# Side-chain edits in a minibinder against a Streptomyces transcriptional regulator

The starting design is a 78-residue helical minibinder with no well-defined position on its target, a transcriptional regulator from an unclassified Streptomyces. All complexes here are computer models, and the binding outcomes drawn from them are predictions, not measurements.

Target sequence, possibly a single domain: MQRLLDAWSPRPGYIRDRHWNFTDINEAARIVFGYGDSDHNCMVSFFTNVRYRVLQRHWADTAPDVIAGFRADAARYPEDPGFDRIAEELAQSSPEFAGLWDRHDVAEHTSAVKAVYHPEAGTLVFDATLLPLPELPGHHLILHNPRPSTDTQERLEQLMGTHSLVVSHPG

Starting binder: SRLEEMREAFREPAASPDDEGMAAVLSEAFQGFPEEELLRLYRHARRGDPEAREVLEEKVARELGEDMVEILEEAVRR

Computed backbone of the complex, before any changes:
């Protein structure tokens, strides 16, 4: 799976398990979204990675959708206590999460628009596609494509060109 | 209170802050955001990047209140 994510470069991509823990992240996602060694869970990082939260455009408008997506996944495994455990722990450290979590919204998403400001590249706008992995139940592959009507492709290529990349399977 | 102290620091630095001084004040408001990255964001706003300015204004409004956005705008224009 990591080789697939590395081949997606320079475009950001990652895989998360059923509880939204990151299992694989490509270098583009680390650079563009600012994920580091302390980022272990996609929902937790959305609320607690302060750099990501500041640089995610329209963060407050997006946060309800993130929670609704997590609830939709939790509803597929009603006897799995891991979802409630993560939500309860995050609610103790994030009042914004706690308030939104109490709304009990549920929404299934197969795509989303993600816009992030990068200090070196400016605003990067992606169409994100969420793909289930049949061989790993509950896992999703999250692939980000630069939105065509924006300068994102060019900005992303310039940003990634200033960082070392090793292409495993040259074409 | 700590919030009131930070609001006062915003008003006082407007006299003659350098970019590093403003990043330090903002770093207190945005705990957990690396100061070096915050300095970079602020410098982009100062050099006329409207997207950097909007990002800073949105966060200042949320953490310190909408009245503090005018003070930020004044500092950025200097």

Each candidate is made from, and compared with, the best design so far, called the incumbent. Edits always refer to the binder.

## F33L

The edit replaces an aromatic loop residue, which has no assignable contacts, with a smaller aliphatic one. F33L yields a binder predicted to grip the target less firmly than the starting design. Its placement remains uncertain, so contacts cannot explain the decline, and F33 stays.

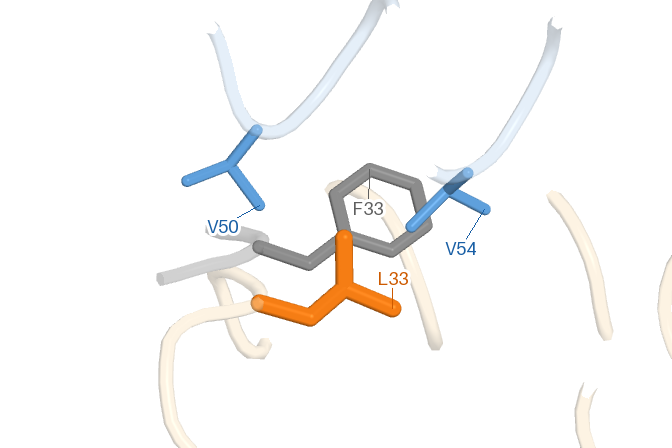
F33L near target V50 and V54, with the old binder laid onto the new pose; the old side chain is gray, the new one orange and target residues blue. In every panel, a dashed line is a polar contact in that particular model; only those that persist from model to model count as bonds in the text.

## E51L

Binder E51, in helix 4, likewise has no known partner. Compared with the incumbent, E51L produces looser predicted binding. The leucine variant also fails to settle, leaving the cost of removing the charge unexplained.

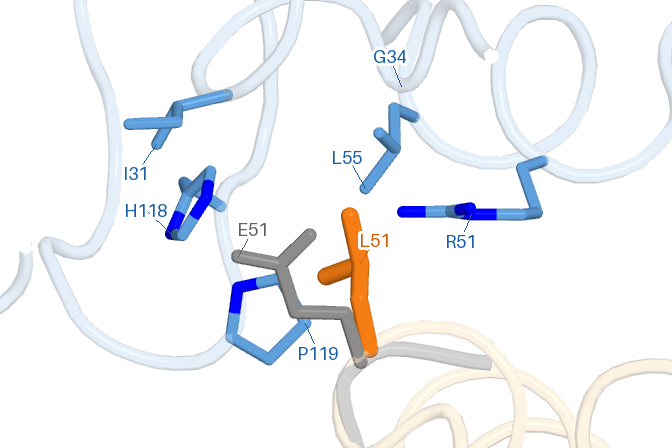
E51L near target R51, L55, H118 and P119, with the old binder laid onto the new pose.

## K59V

Binder K59 is a long, positively charged residue in helix 4, also without defined contacts. Once K59V is in the sequence, predicted affinity is much higher. The binder now adopts a definite pose, with V59 against target V54. A compact, uncharged side chain probably suits this hydrophobic spot better than lysine, especially with target R53 nearby. This candidate becomes the incumbent.

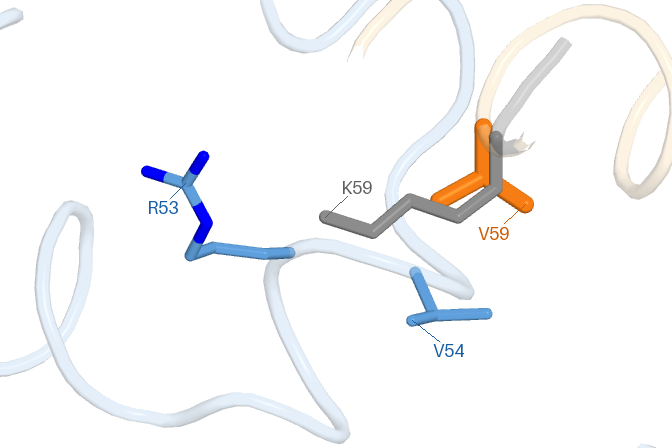
K59V with target R53 and V54.

## R40Y and E54M

Binder R40, in helix 3, rests on target P119 and E120 and forms a salt bridge with the latter; binder E54, in helix 4, pairs with target R57. R40Y with E54M yields a binder expected to hold the target far less firmly. The defined pose disappears. Removing charged partners for both target residues is a plausible cause, but neither edit is isolated.

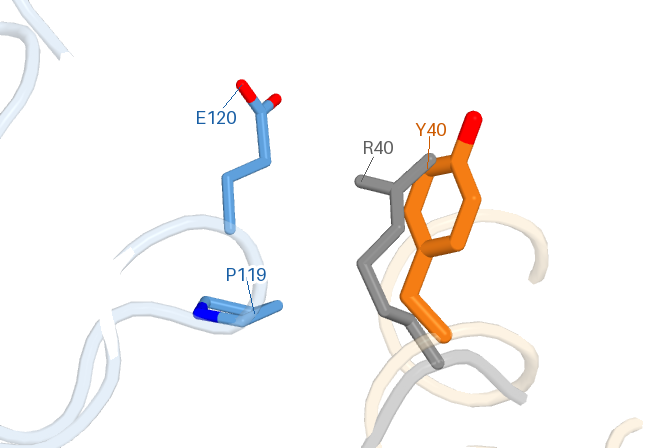
R40Y with target P119 and E120.

## E37V and E54W

Binder E37, in helix 3, lies along target R51 and pairs with its charge, while binder E54 pairs with target R57. Together, E37V and E54W produce much looser predicted binding than the incumbent. Again the binder cannot be placed reliably. Hydrophobic side chains offer these arginines no countercharge, which may explain the loss, though the blame cannot be divided.

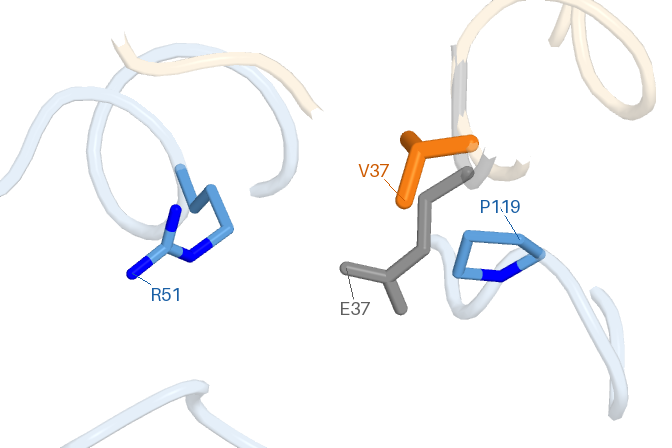
E37V with target R51 and P119.

## Q31G

Binder Q31 sits in the loop after helix 2 and only grazes target V50. With Q31G in the sequence, computed affinity rises greatly. Glycine also just brushes that valine, while binder R40 loses its packing on target P119 and E120, and binder E51 loses a hydrogen bond to target T123. These contacts do not explain the gain. The edit is carried forward.

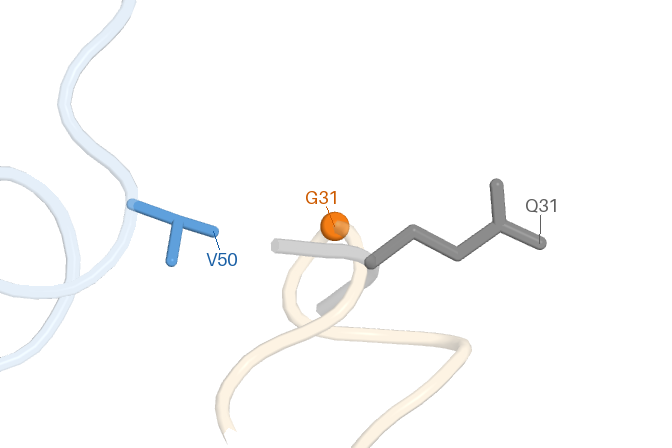
Q31G near target V50, with the old binder laid onto the new pose.

## E51D

Binder E51 lies against target Y117 and T123, hydrogen-bonds to the T123 backbone and forms a salt bridge with target R155. E51D yields a binder predicted to grip about as firmly as the incumbent. The shorter aspartate still touches Y117 and hydrogen-bonds to T123, but gives up R155. Binder D49 gains a hydrogen bond to target Y117 and binder V55 reaches target V54, perhaps compensating. The incumbent keeps E51.

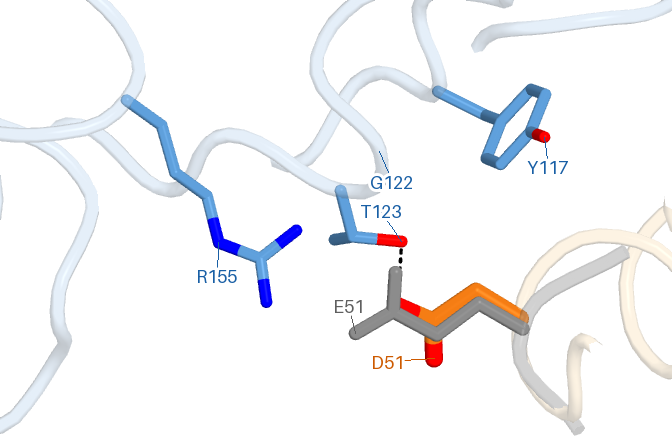
E51D with target Y117, G122, T123 and R155.

## E51D and R62K

The same shortening of binder E51, the partner of target Y117, T123 and R155, now accompanies an edit later in helix 4. There, binder R62 rests on target W59 and hydrogen-bonds to the backbone of target R53, despite their like charges. The pair produces looser modelled binding.

D51 behaves as before, whereas K62 retains only the unfavorable proximity to R53. Binder F30 leaves target V54, and binder E58 loses its hydrogen bonds to the backbone of target H58 and W59. Since E51D alone is about neutral, R62K is the likelier cause: lysine keeps the charge without arginine's flat, hydrogen-bonding guanidinium group.

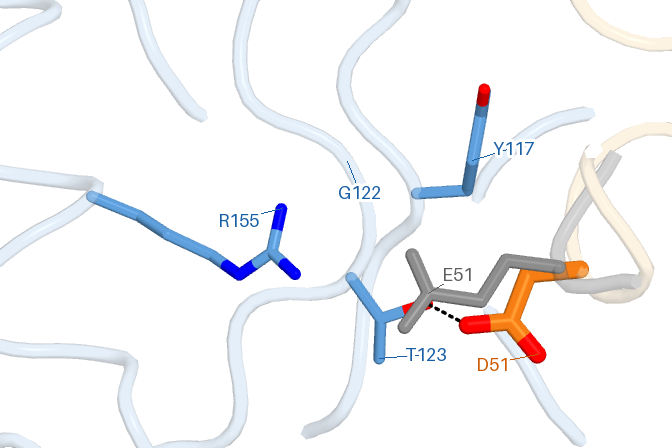
E51D, from the candidate also carrying R62K, with target Y117, G122, T123 and R155.

## R62F

An aromatic ring replaces the binder arginine that touches target W59 and bonds to the backbone of target R53. Once R62F is present, predicted affinity is far lower. F62 packs against target W59, A60 and E96, and binder E58 trades its hydrogen bond to the target W59 backbone for one to target H58. Phenylalanine, like lysine, makes no bond to the R53 backbone, suggesting that this bond matters more than extra packing.

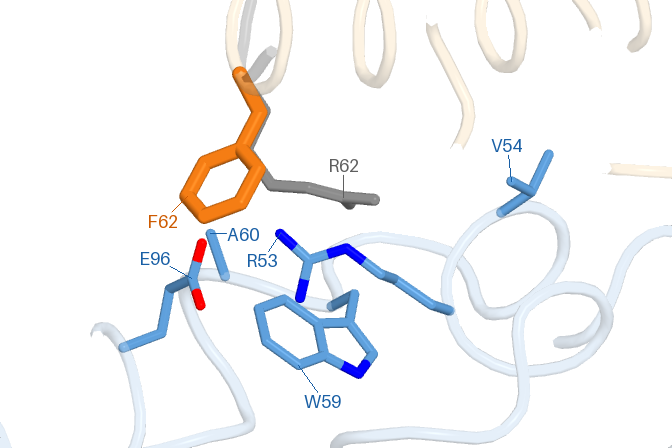
R62F with target R53, V54, W59, A60 and E96.

## V59N

Binder V59 makes a nonpolar contact with target V54. V59N yields a binder predicted to grip more firmly than the incumbent. Asparagine preserves the packing and adds a hydrogen bond to the V54 backbone, while binder R62 now also lies against target R53. The amide probably helps by satisfying a backbone group while remaining compact and uncharged. This candidate takes over as incumbent.

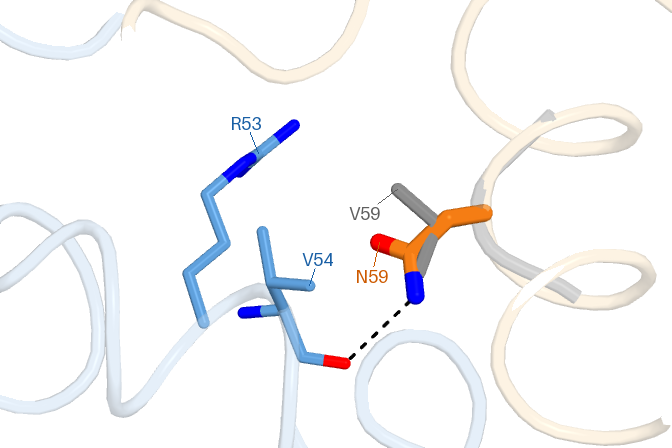
V59N with target R53 and V54.

## P13Q and H44I

Binder P13, in helix 1, has no persistent target contact, and binder H44, in helix 3, only skims target Y117 and P119. P13Q with H44I produces tighter predicted binding. Q13 remains out of contact and I44 is as marginal as the histidine, so the interface offers no explanation. An effect on the binder's own fold is possible, but neither edit can be credited alone. Both are retained.

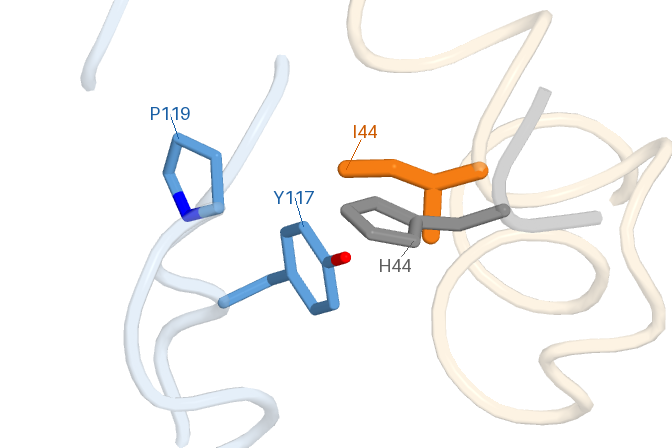
H44I with target Y117 and P119.

## G31Q and F33Y

Binder G31 grazes target V50, while binder F33, in the same loop, nestles among target V50, R51, V54 and L55. With G31Q and F33Y in place, expected affinity is essentially unchanged. Q31 now lies against target R53, and Y33 keeps the phenylalanine's partners except L55. The edits may offset each other, or glycine may matter less in this background. The incumbent stands.

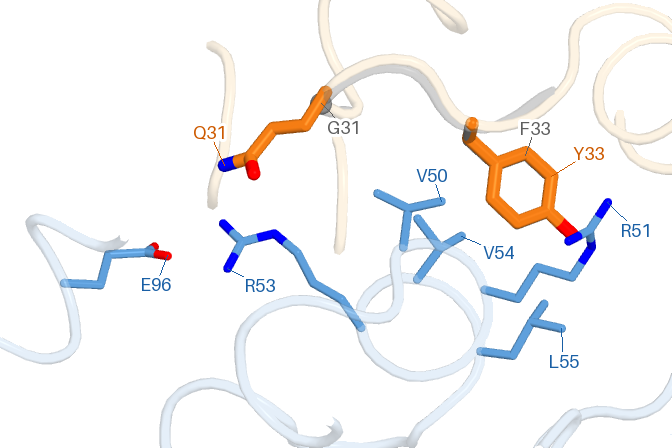
G31Q and F33Y with target V50, R51, R53, V54 and L55.

## I44F

Binder I44 has only glancing contact with target Y117 and P119. I44F yields a binder whose predicted grip roughly matches the incumbent's. The larger ring engages these residues no more closely, suggesting a peripheral position where bulk adds little. Isoleucine stays.

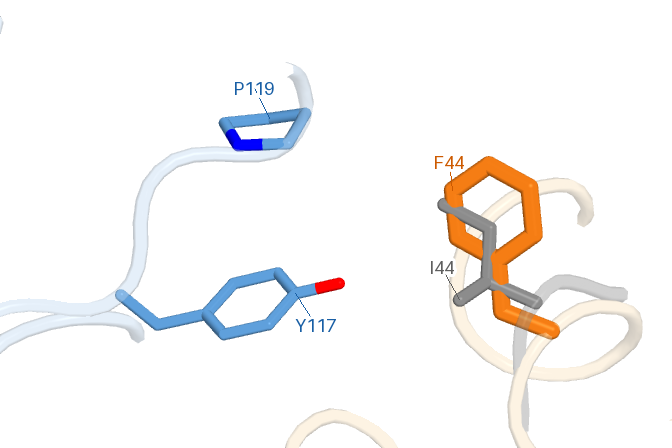
I44F with target Y117 and P119.

## V55I and N59G

In helix 4, binder V55 sits against target R57 and Y117, and binder N59 packs and hydrogen-bonds at target V54. Relative to the incumbent, V55I with N59G produces much looser computed binding.

I55 additionally reaches target L55, but G59 has no lasting contact. Binder F33 leaves target V50, and binder E51 gains a hydrogen bond to target T123 while losing its packing there and its salt bridge with target R155. Removing the side chain at 59, with a residue that destabilizes helices, is a plausible cause, though crowding by isoleucine cannot be excluded.

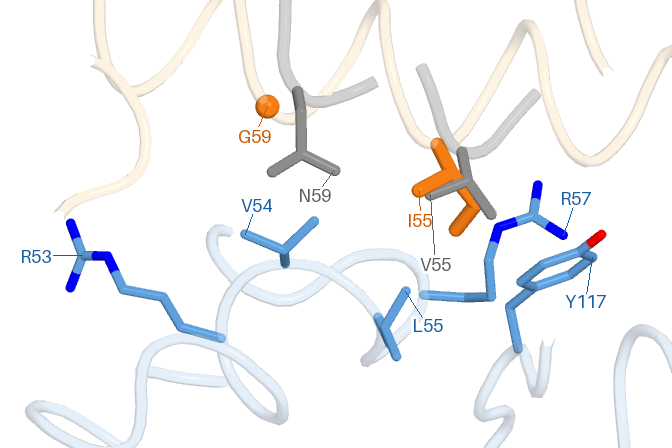
V55I and N59G with target R53, V54, L55, R57 and Y117.

## P34T and E54N

Binder P34, in the loop before helix 3, brushes target R51, and binder E54 pairs with target R57. Once P34T and E54N are introduced, predicted affinity falls sharply. No reliable pose remains. Every candidate that neutralizes position 54 shares this fate, but each carries a second edit; here, losing proline may also loosen the loop.

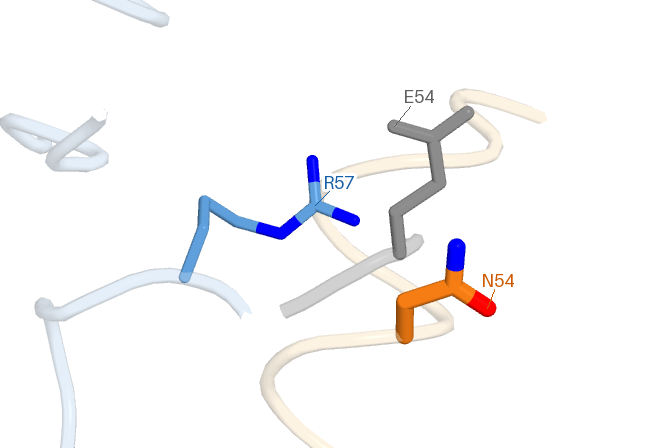
E54N with target R57.

## D49N

Binder D49, in the loop before helix 4, makes slight contact with target Y117. D49N yields a binder expected to hold on about as firmly as the incumbent. Asparagine has no persistent target contact, so this charge appears dispensable. The edit is not adopted.

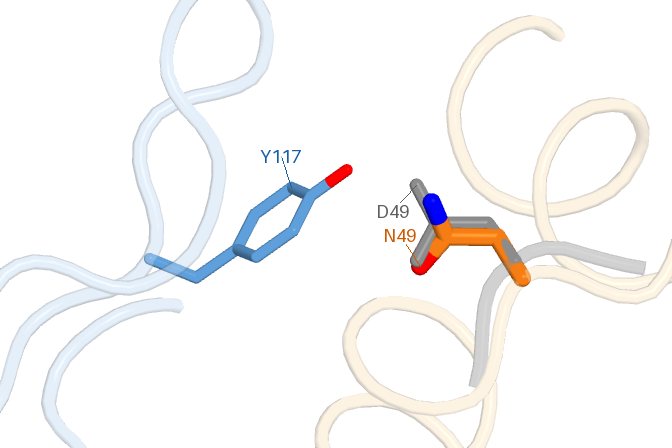
D49N with target Y117.

## F30D

Binder F30, in helix 2, lies against target V54. Compared with the incumbent, F30D produces far looser predicted binding, and the pose becomes uncertain. A small charged group is probably a poor substitute for a ring covering a hydrophobic side chain, and it may also disturb the binder's own packing.

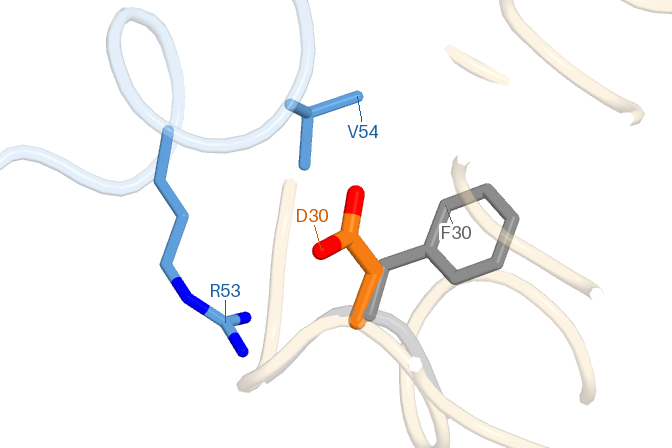
F30D with target R53 and V54.

## E54D

This edit shortens the binder glutamate that forms a salt bridge with target R57, keeping its charge. With E54D in the sequence, modelled affinity is about the same. Aspartate only grazes R57, so the direct bridge appears unnecessary, although a negative charge nearby may still help. E54 remains.

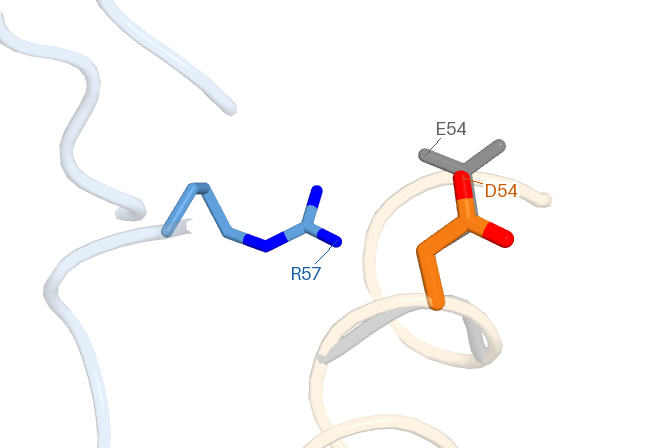
E54D with target R57.

## The resulting design

The best design overall carries P13Q, Q31G, H44I and K59N, the last reached by way of valine. It has a well-defined modelled interface and is predicted to bind far more tightly than the start.

Final binder: SRLEEMREAFREQAASPDDEGMAAVLSEAFGGFPEEELLRLYRIARRGDPEAREVLEENVARELGEDMVEILEEAVRR

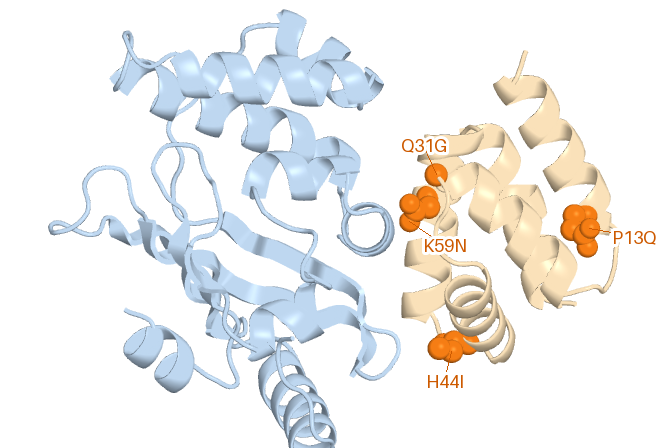
The final complex, with the target pale blue, the binder pale orange and side chains that differ from the start as orange spheres.

## What the target asks of a binder

The predictions favor hydrophobic cover for the patch around target V54, supplied by binder F30 and F33, with tyrosine apparently tolerated at 33. Binder L41 and V55 extend the packing to target Y117, and binder R40 rests on target P119. Position 59 does best with a compact, uncharged side chain, particularly asparagine, which both packs on target V54 and bonds to its backbone. Position 62 favors arginine, which reaches the backbone of target R53 and lies on target W59.

Acidic residues meet the surrounding arginines: binder E37 pairs with target R51, binder E63 with target R53, binder E51 with target R155, and binder E54 and E58 with target R57. Binder E58 also bonds to the backbone of target H58 and W59. Aspartate serves about as well at 51 or 54, and positions 44 and 49 tolerate some variation.

The predictions argue against aspartate at 30, leucine at 33 or 51 in the starting background, lysine at 59, and phenylalanine or probably lysine at 62. Neutralizing 37, 40 or 54 and placing glycine at 59 also look risky, although that evidence comes only from paired edits.